# Substitutions in a nanobody against a Streptomyces CPCC domain protein

The target was a cysteine-rich CPCC domain-containing protein from Streptomyces, possibly a single domain of the full protein.

Target sequence: MNKDPEYVCRICGFDFEDVATWECGFPQYVICICCGMESGLEDTDLEKVRNYRAEWVANGALWASPRHQPENWDVLAQMANISAGWR

The binder was a 125-residue nanobody (VHH), numbered sequentially along its chain, as was the target.

Starting design: QVQLVESGGGVVQPGRSLRLSCAASGSTVTVIVIGWYRQAPGKQRELVASILVDSDKTNYADSVKGRFTISRDNSKNTMYLQMNSLKPEDTAVYYCYAFAVDESDPDDPEDKLYWGQGTQVTVSS

Here is the predicted structure of the unmutated complex.
Amino acid sequence: MNKDPEYVCRICGFDFEDVATWECGFPQYVICICCGMESGLEDTDLEKVRNYRAEWVANGALWASPRHQPENWDVLAQMANISAGWR
Amino acid sequence: QVQLVESGGGVVQPGRSLRLSCAASGSTVTVIVIGWYRQAPGKQRELVASILVDSDKTNYADSVKGRFTISRDNSKNTMYLQMNSLKPEDTAVYYCYAFAVDESDPDDPEDKLYWGQGTQVTVSS
């Protein structure tokens, strides 16, 4: 069980900075403003993570909360934040 | 591991057509999604069209539906974007992309996104 907090969305690499999405192996039920995944739902294992990511990419990598999308947002740069175990 | 090379861009008048091609080369990947993005000056990249490989499900931006058609020819490792009824707002650099599982290390496969270099499409009178 990974006990370190996770601050980066497993799906899209959005960095919540100081809000943990997973902690001590437990989901914190945080909804990613970028890809829309709620931690604990479809991000519980690598197969589910990859399935959700593929659909998100296929649909245009749209922000669930478009008003939060930064100007000059770069999907490649954000996906580089994803830890190796979740890519 | 995957290289994507676009071609077919150019300058055309409104109402005309262009066909973009994207040739893929490389090894040890399983492609999941292929498609086209575009980026106009001063704007973010936006999806134009995509194919989910397993189901052949296509997706198009609302602004291009009915005018653009994405297709592929697996025997040539080539993807196409047929762009009909072009408008000035279609002016952009067009990028092909592939979302794939890199299986170079079969014990540690990783999702990766690959981009081409881009090809310029300009629609003006």

The site on the target was mostly helical, taking in Arg50, much of the stretch from Arg53 to Asn59, and Val75, Leu76, Met79 and Ala84, with Gly60 and Arg87 in loops. All structures and binding effects here were computed and would need experiments to confirm them. Each substitution was made in the working design, the best one up to that point, and compared with it.

## 1. F99A

F99A removed the ring of the binder's Phe99, in CDR3, which lay against target Arg53, Ala54, Val57 and Met79. The predicted effect was strongly affinity-reducing, and the substitution was dropped. The variant could not be placed reliably on the target. Alanine was probably too small to cover this largely nonpolar patch.

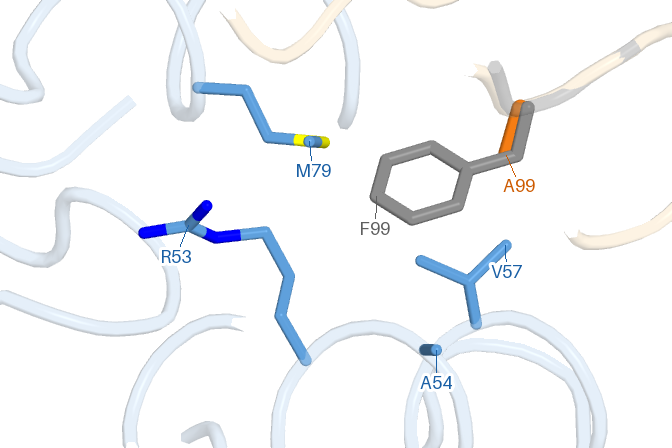
F99A laid onto the earlier pose beside target Arg53, Ala54, Val57 and Met79, with the old side chain gray, the new one orange and target residues blue. The close-ups each come from a single predicted structure, whose polar contacts are dashed; the discussion ignores those that don't recur across predictions.

## 2. Y97D

Y97D put an acid in place of CDR3 Tyr97, which only grazed target Val57. The binder's modelled hold was about the same, and Tyr97 stayed. The variant adopted a different pose, with Asp97 just brushing target Leu76. Neither side chain appeared to contribute much, though the shift complicated the comparison.

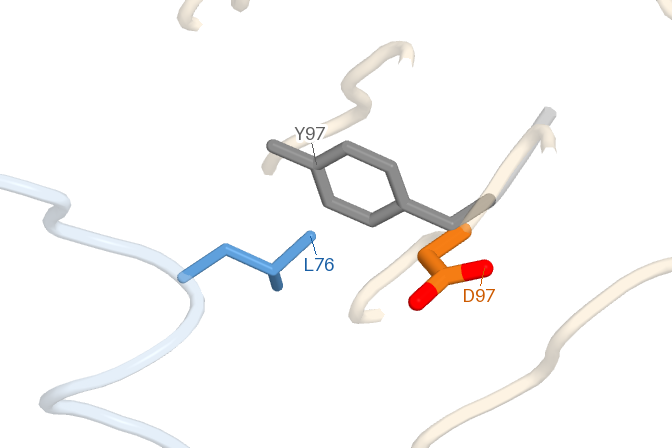
Y97D near target Leu76, with the old binder laid onto the new pose.

## 3. S50V

S50V replaced Ser50 in CDR2, which hydrogen-bonded to the backbone of target Ala58. The variant was predicted to be less able to bind and was set aside. Its pose was uncertain. Valine has no hydroxyl to offer the backbone and is bulkier than serine, and either difference could have mattered.

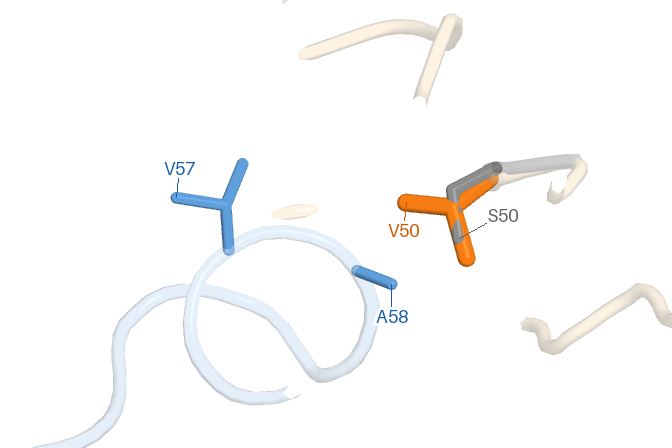
S50V laid onto the earlier pose beside target Val57 and Ala58.

## 4. L113N

L113N introduced an amide at CDR3 Leu113, which rested on target Leu76. According to the model, this likely diminished binding, so leucine was retained. No dependable pose emerged. Polar asparagine was presumably a poor partner for the target's leucine, since burying an amide without a hydrogen bond is costly.

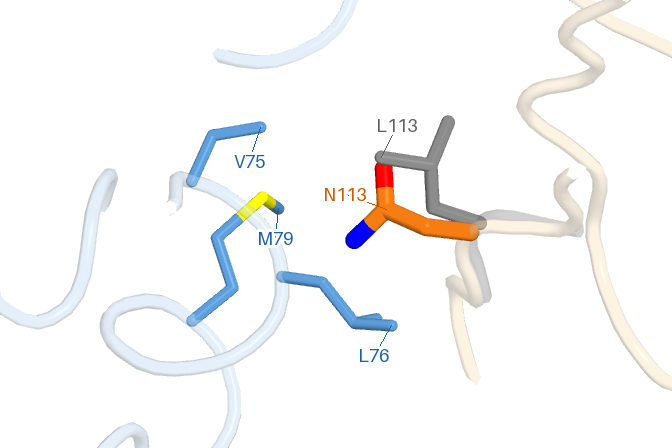
L113N with target Val75, Leu76 and Met79.

## 5. I32E

I32E placed glutamate in CDR1, where Ile32 made only marginal contact with target Ala54. The variant's predicted grip was tighter than before, and it became the working design.

Glu32 packed against Ala54, as did the binder's Val33 and Leu52, while framework Leu47 reached target Asn59. Framework Tyr37 lost its hydrogen bond to the backbone of target Gly60, and Gln44 let go of target Gln69. The longer side chain may have helped seat the binder on the helix. No salt bridge from Glu32 was seen, so the role of its charge was unclear.

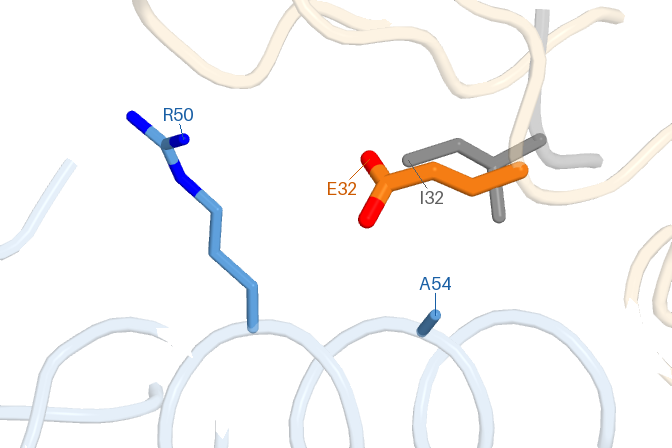
I32E with target Arg50 and Ala54.

## 6. S104T

S104T added a methyl group to CDR3 Ser104, which had no persistent contact with the target. Computed recognition of the target was much poorer, and the variant was discarded. It gave no trustworthy pose, and the contacts did not explain why. A branched side chain might have disturbed the shape of the loop.

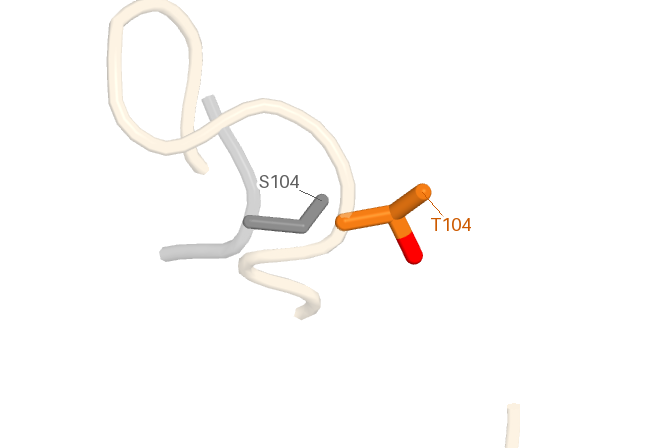
S104T, with no target residue near enough to be drawn.

## 7. V101I

V101I lengthened CDR3 Val101, which leaned on target Arg50. The substitution was predicted to enhance affinity and joined I32E in the working design. Ile101 had the same partner. Its extra carbon may have fitted better along the aliphatic part of the arginine, although no new contact accounted for the gain.

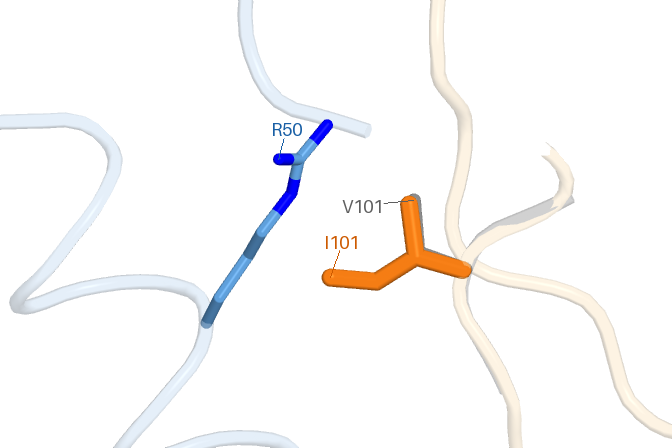
V101I with target Arg50.

## 8. E32V

E32V swapped the CDR1 glutamate lying against target Ala54 for a short, branched side chain. The modelled hold loosened, and Glu32 was kept.

Val32 scarcely reached Ala54. The binder's Leu52 came off target Ala58 and Ile101 came off target Arg50, although Asp111 gained packing on Arg50 and Gln44 hydrogen-bonded to target Gln69 and the Pro70 backbone. Both isoleucine and valine had now fared worse than glutamate, suggesting that this position preferred a longer or more polar residue to a β-branched hydrophobe.

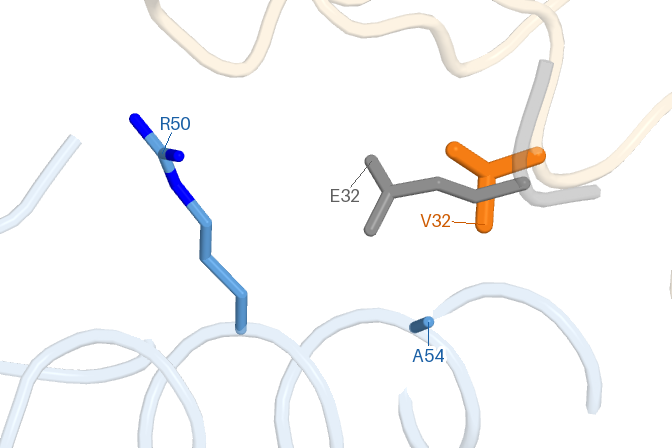
E32V with target Arg50 and Ala54.

## 9. D111Y

D111Y put an aromatic ring in place of CDR3 Asp111, which packed on target Arg53 and formed a salt bridge with it. The variant was expected to be far better able to bind, and it was carried forward with I32E and V101I.

Tyr111 hydrogen-bonded to Arg53 and lay against target Arg53, Met79 and Arg87. Elsewhere in CDR3, Glu103 formed a salt bridge with target Arg50 and Asp108 with Arg87, and the Pro109 backbone hydrogen-bonded to Arg87. In exchange, Glu32 left target Ala54, Phe99 left Arg53, and the binder's Asn59 lost its hydrogen bond to the target Ala58 backbone. The ring probably filled space that aspartate could not, while the resettled loop met the arginines with other acids.

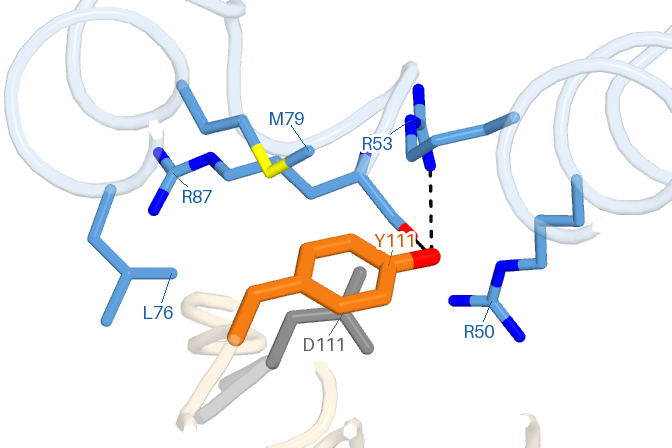
D111Y among target Arg50, Arg53, Leu76, Met79 and Arg87, with the old binder laid onto the new pose.

## 10. L113M

L113M substituted methionine for the CDR3 leucine resting on target Leu76. By the model's account, this likely had little effect on binding, and Leu113 remained. Met113 also packed on Leu76. Taken with L113N, this suggested that the position needed a sizeable nonpolar side chain, with some freedom in its shape.

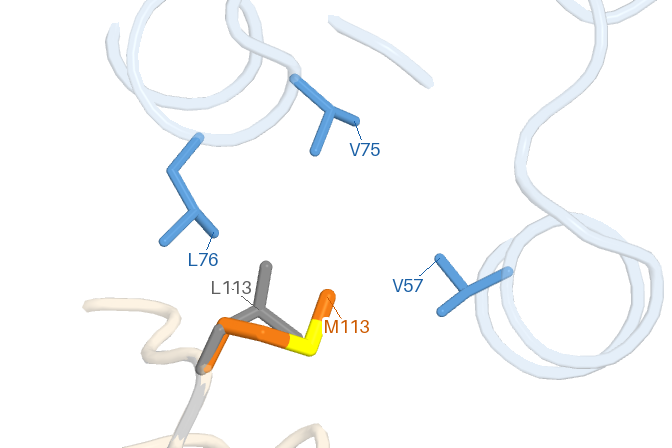
L113M with target Val57, Val75 and Leu76.

## 11. Y111E

Y111E put an acid at CDR3 Tyr111, which hydrogen-bonded to target Arg53 and packed against it, Met79 and Arg87. The computed grip was much looser than before, so tyrosine stayed.

Glu111 made a salt bridge with Arg53 and touched target Arg50, Arg53 and Arg87, but not Met79. The salt bridges from the binder's Glu103 and Asp108 disappeared, along with the Pro109 backbone hydrogen bond. Renewed packing by Glu32, Phe99 and Ile101 did not compensate. Like aspartate, glutamate seemed to gain a local charge pair at the expense of a better arrangement of the whole loop.

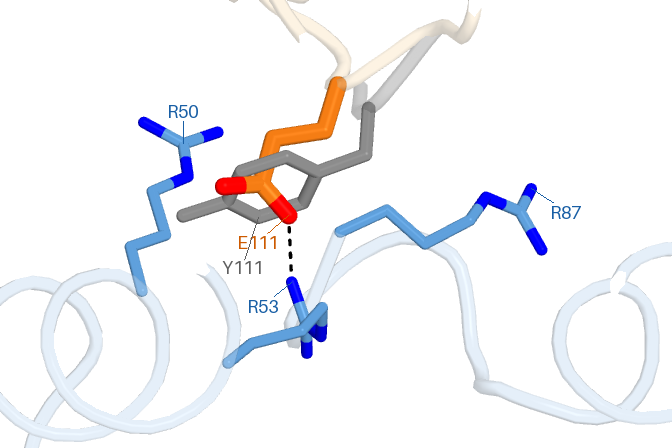
Y111E among target Arg50, Arg53 and Arg87, with the old binder laid onto the new pose.

## 12. L52I

L52I moved the branch point of CDR2 Leu52, which sat on target Ala54, Glu55 and Ala58. Predicted recognition was intact but no better, and leucine was kept. Ile52 covered the same residues, and the binder's Lys57 added packing on Glu55. This face of the helix apparently accepted either isomer.

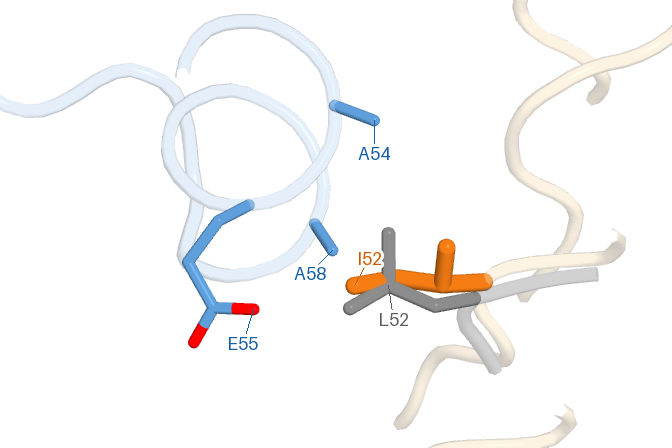
L52I with target Ala54, Glu55 and Ala58.

## 13. K57L

K57L removed the charge of CDR2 Lys57, which formed a salt bridge with target Glu55. The change was modelled as roughly affinity-neutral and was not adopted. Leu57 made no lasting contact with the target. The salt bridge probably contributed little, as is common when charged groups can interact with water instead.

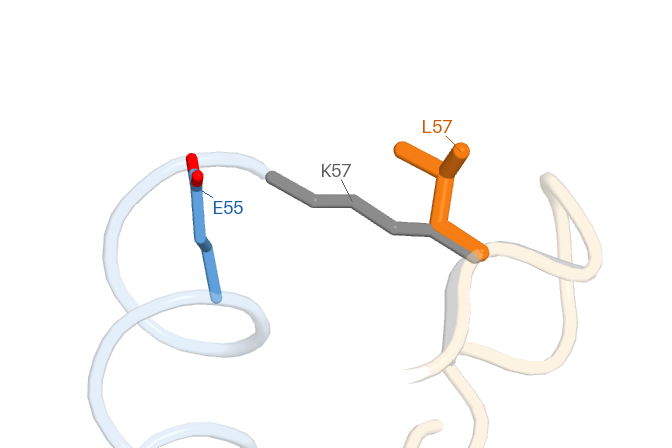
K57L with target Glu55.

## 14. Y111M

Y111M exchanged the CDR3 tyrosine, with its hydrogen bond to target Arg53 and packing on Arg53, Met79 and Arg87, for a flexible nonpolar chain. The predicted hold was essentially unchanged, and Tyr111 remained.

Met111 packed on target Met79, Ile82 and Arg87. The binder's Glu32, Val33 and Phe99 picked up contacts with target Ala54, Val57 and Arg53, respectively. Tyrosine and methionine both reached Met79, which neither acid did, so uncharged bulk seemed to matter more than the hydrogen bond or the ring itself.

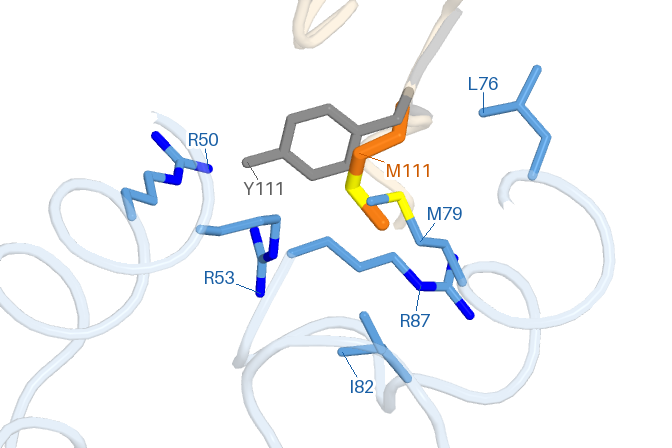
Y111M with target Arg50, Arg53, Leu76, Met79, Ile82 and Arg87.

## 15. N59S

N59S shortened the binder's Asn59, in CDR2, which by then only skimmed the target's Ala58 and Asn59. The variant was predicted to be about as able to bind and was not taken up. Ser59 hydrogen-bonded to target Asn59, and Phe99 regained contact with target Arg53. The new bond may only have replaced one to water.

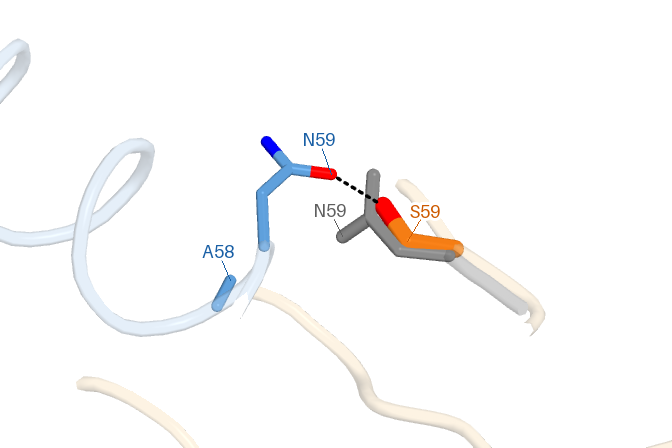
N59S with the target's Ala58 and Asn59.

## 16. V33D

V33D introduced a carboxylate at CDR1 Val33, which packed against target Ala54 and Ala58. The model indicated that this likely diminished binding greatly, and valine was retained. Asp33 still touched Ala58 but no longer Ala54. Alanine side chains cannot stabilize a charge, so removing water from the acid probably carried a heavy penalty.

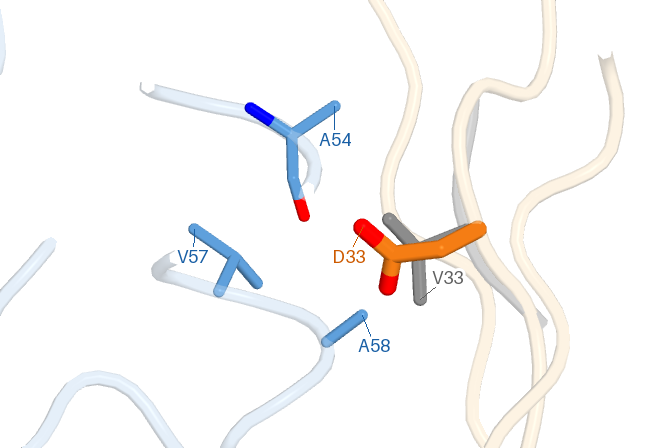
V33D with target Ala54, Val57 and Ala58.

## The final design and what the target favored

The best design carried I32E, V101I and D111Y. It was predicted to bind far better than the starting nanobody, and its interface was modelled with confidence.

Final design: QVQLVESGGGVVQPGRSLRLSCAASGSTVTVEVIGWYRQAPGKQRELVASILVDSDKTNYADSVKGRFTISRDNSKNTMYLQMNSLKPEDTAVYYCYAFAIDESDPDDPEYKLYWGQGTQVTVSS

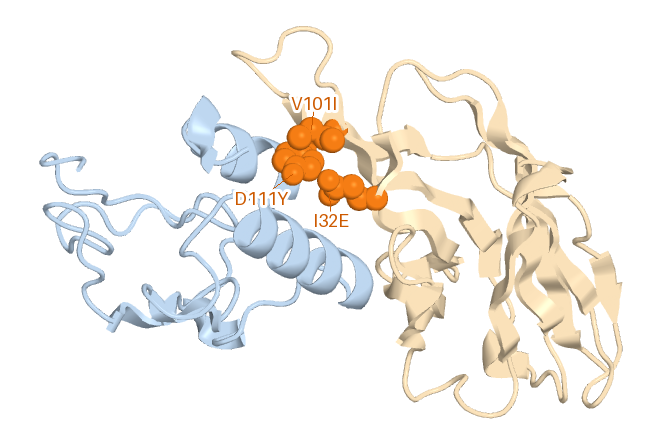
The final complex, with the target pale blue, the binder pale orange and the side chains that differ from the start as orange spheres.

The predictions favored nonpolar cover for the target's helices: binder Val33 and either leucine or isoleucine at 52 over Ala54 and Ala58, Phe99 over Val57 and Met79, and leucine or methionine at 113 against Leu76. Binder Ser50 supplied a hydrogen bond to the target Ala58 backbone, with framework Leu47 resting on target Asn59 and Gly60.

Among the target's arginines, the predictions favored a large uncharged residue, tyrosine or methionine, at binder position 111, reaching target Met79 and Arg87. Charge pairing came from binder Glu103 and Asp108, facing target Arg50 and Arg87. Glu32 and Ile101 were preferred when tested, though neither kept a steady contact in the final model. Binder positions 57, 59 and 97 tolerated the substitutions tried.

The changes to avoid, by these predictions, were an acid at binder position 33 or 111, alanine at 99, asparagine at 113, valine at 32 or 50, and threonine at 104, even though Ser104 made no steady contact with the target.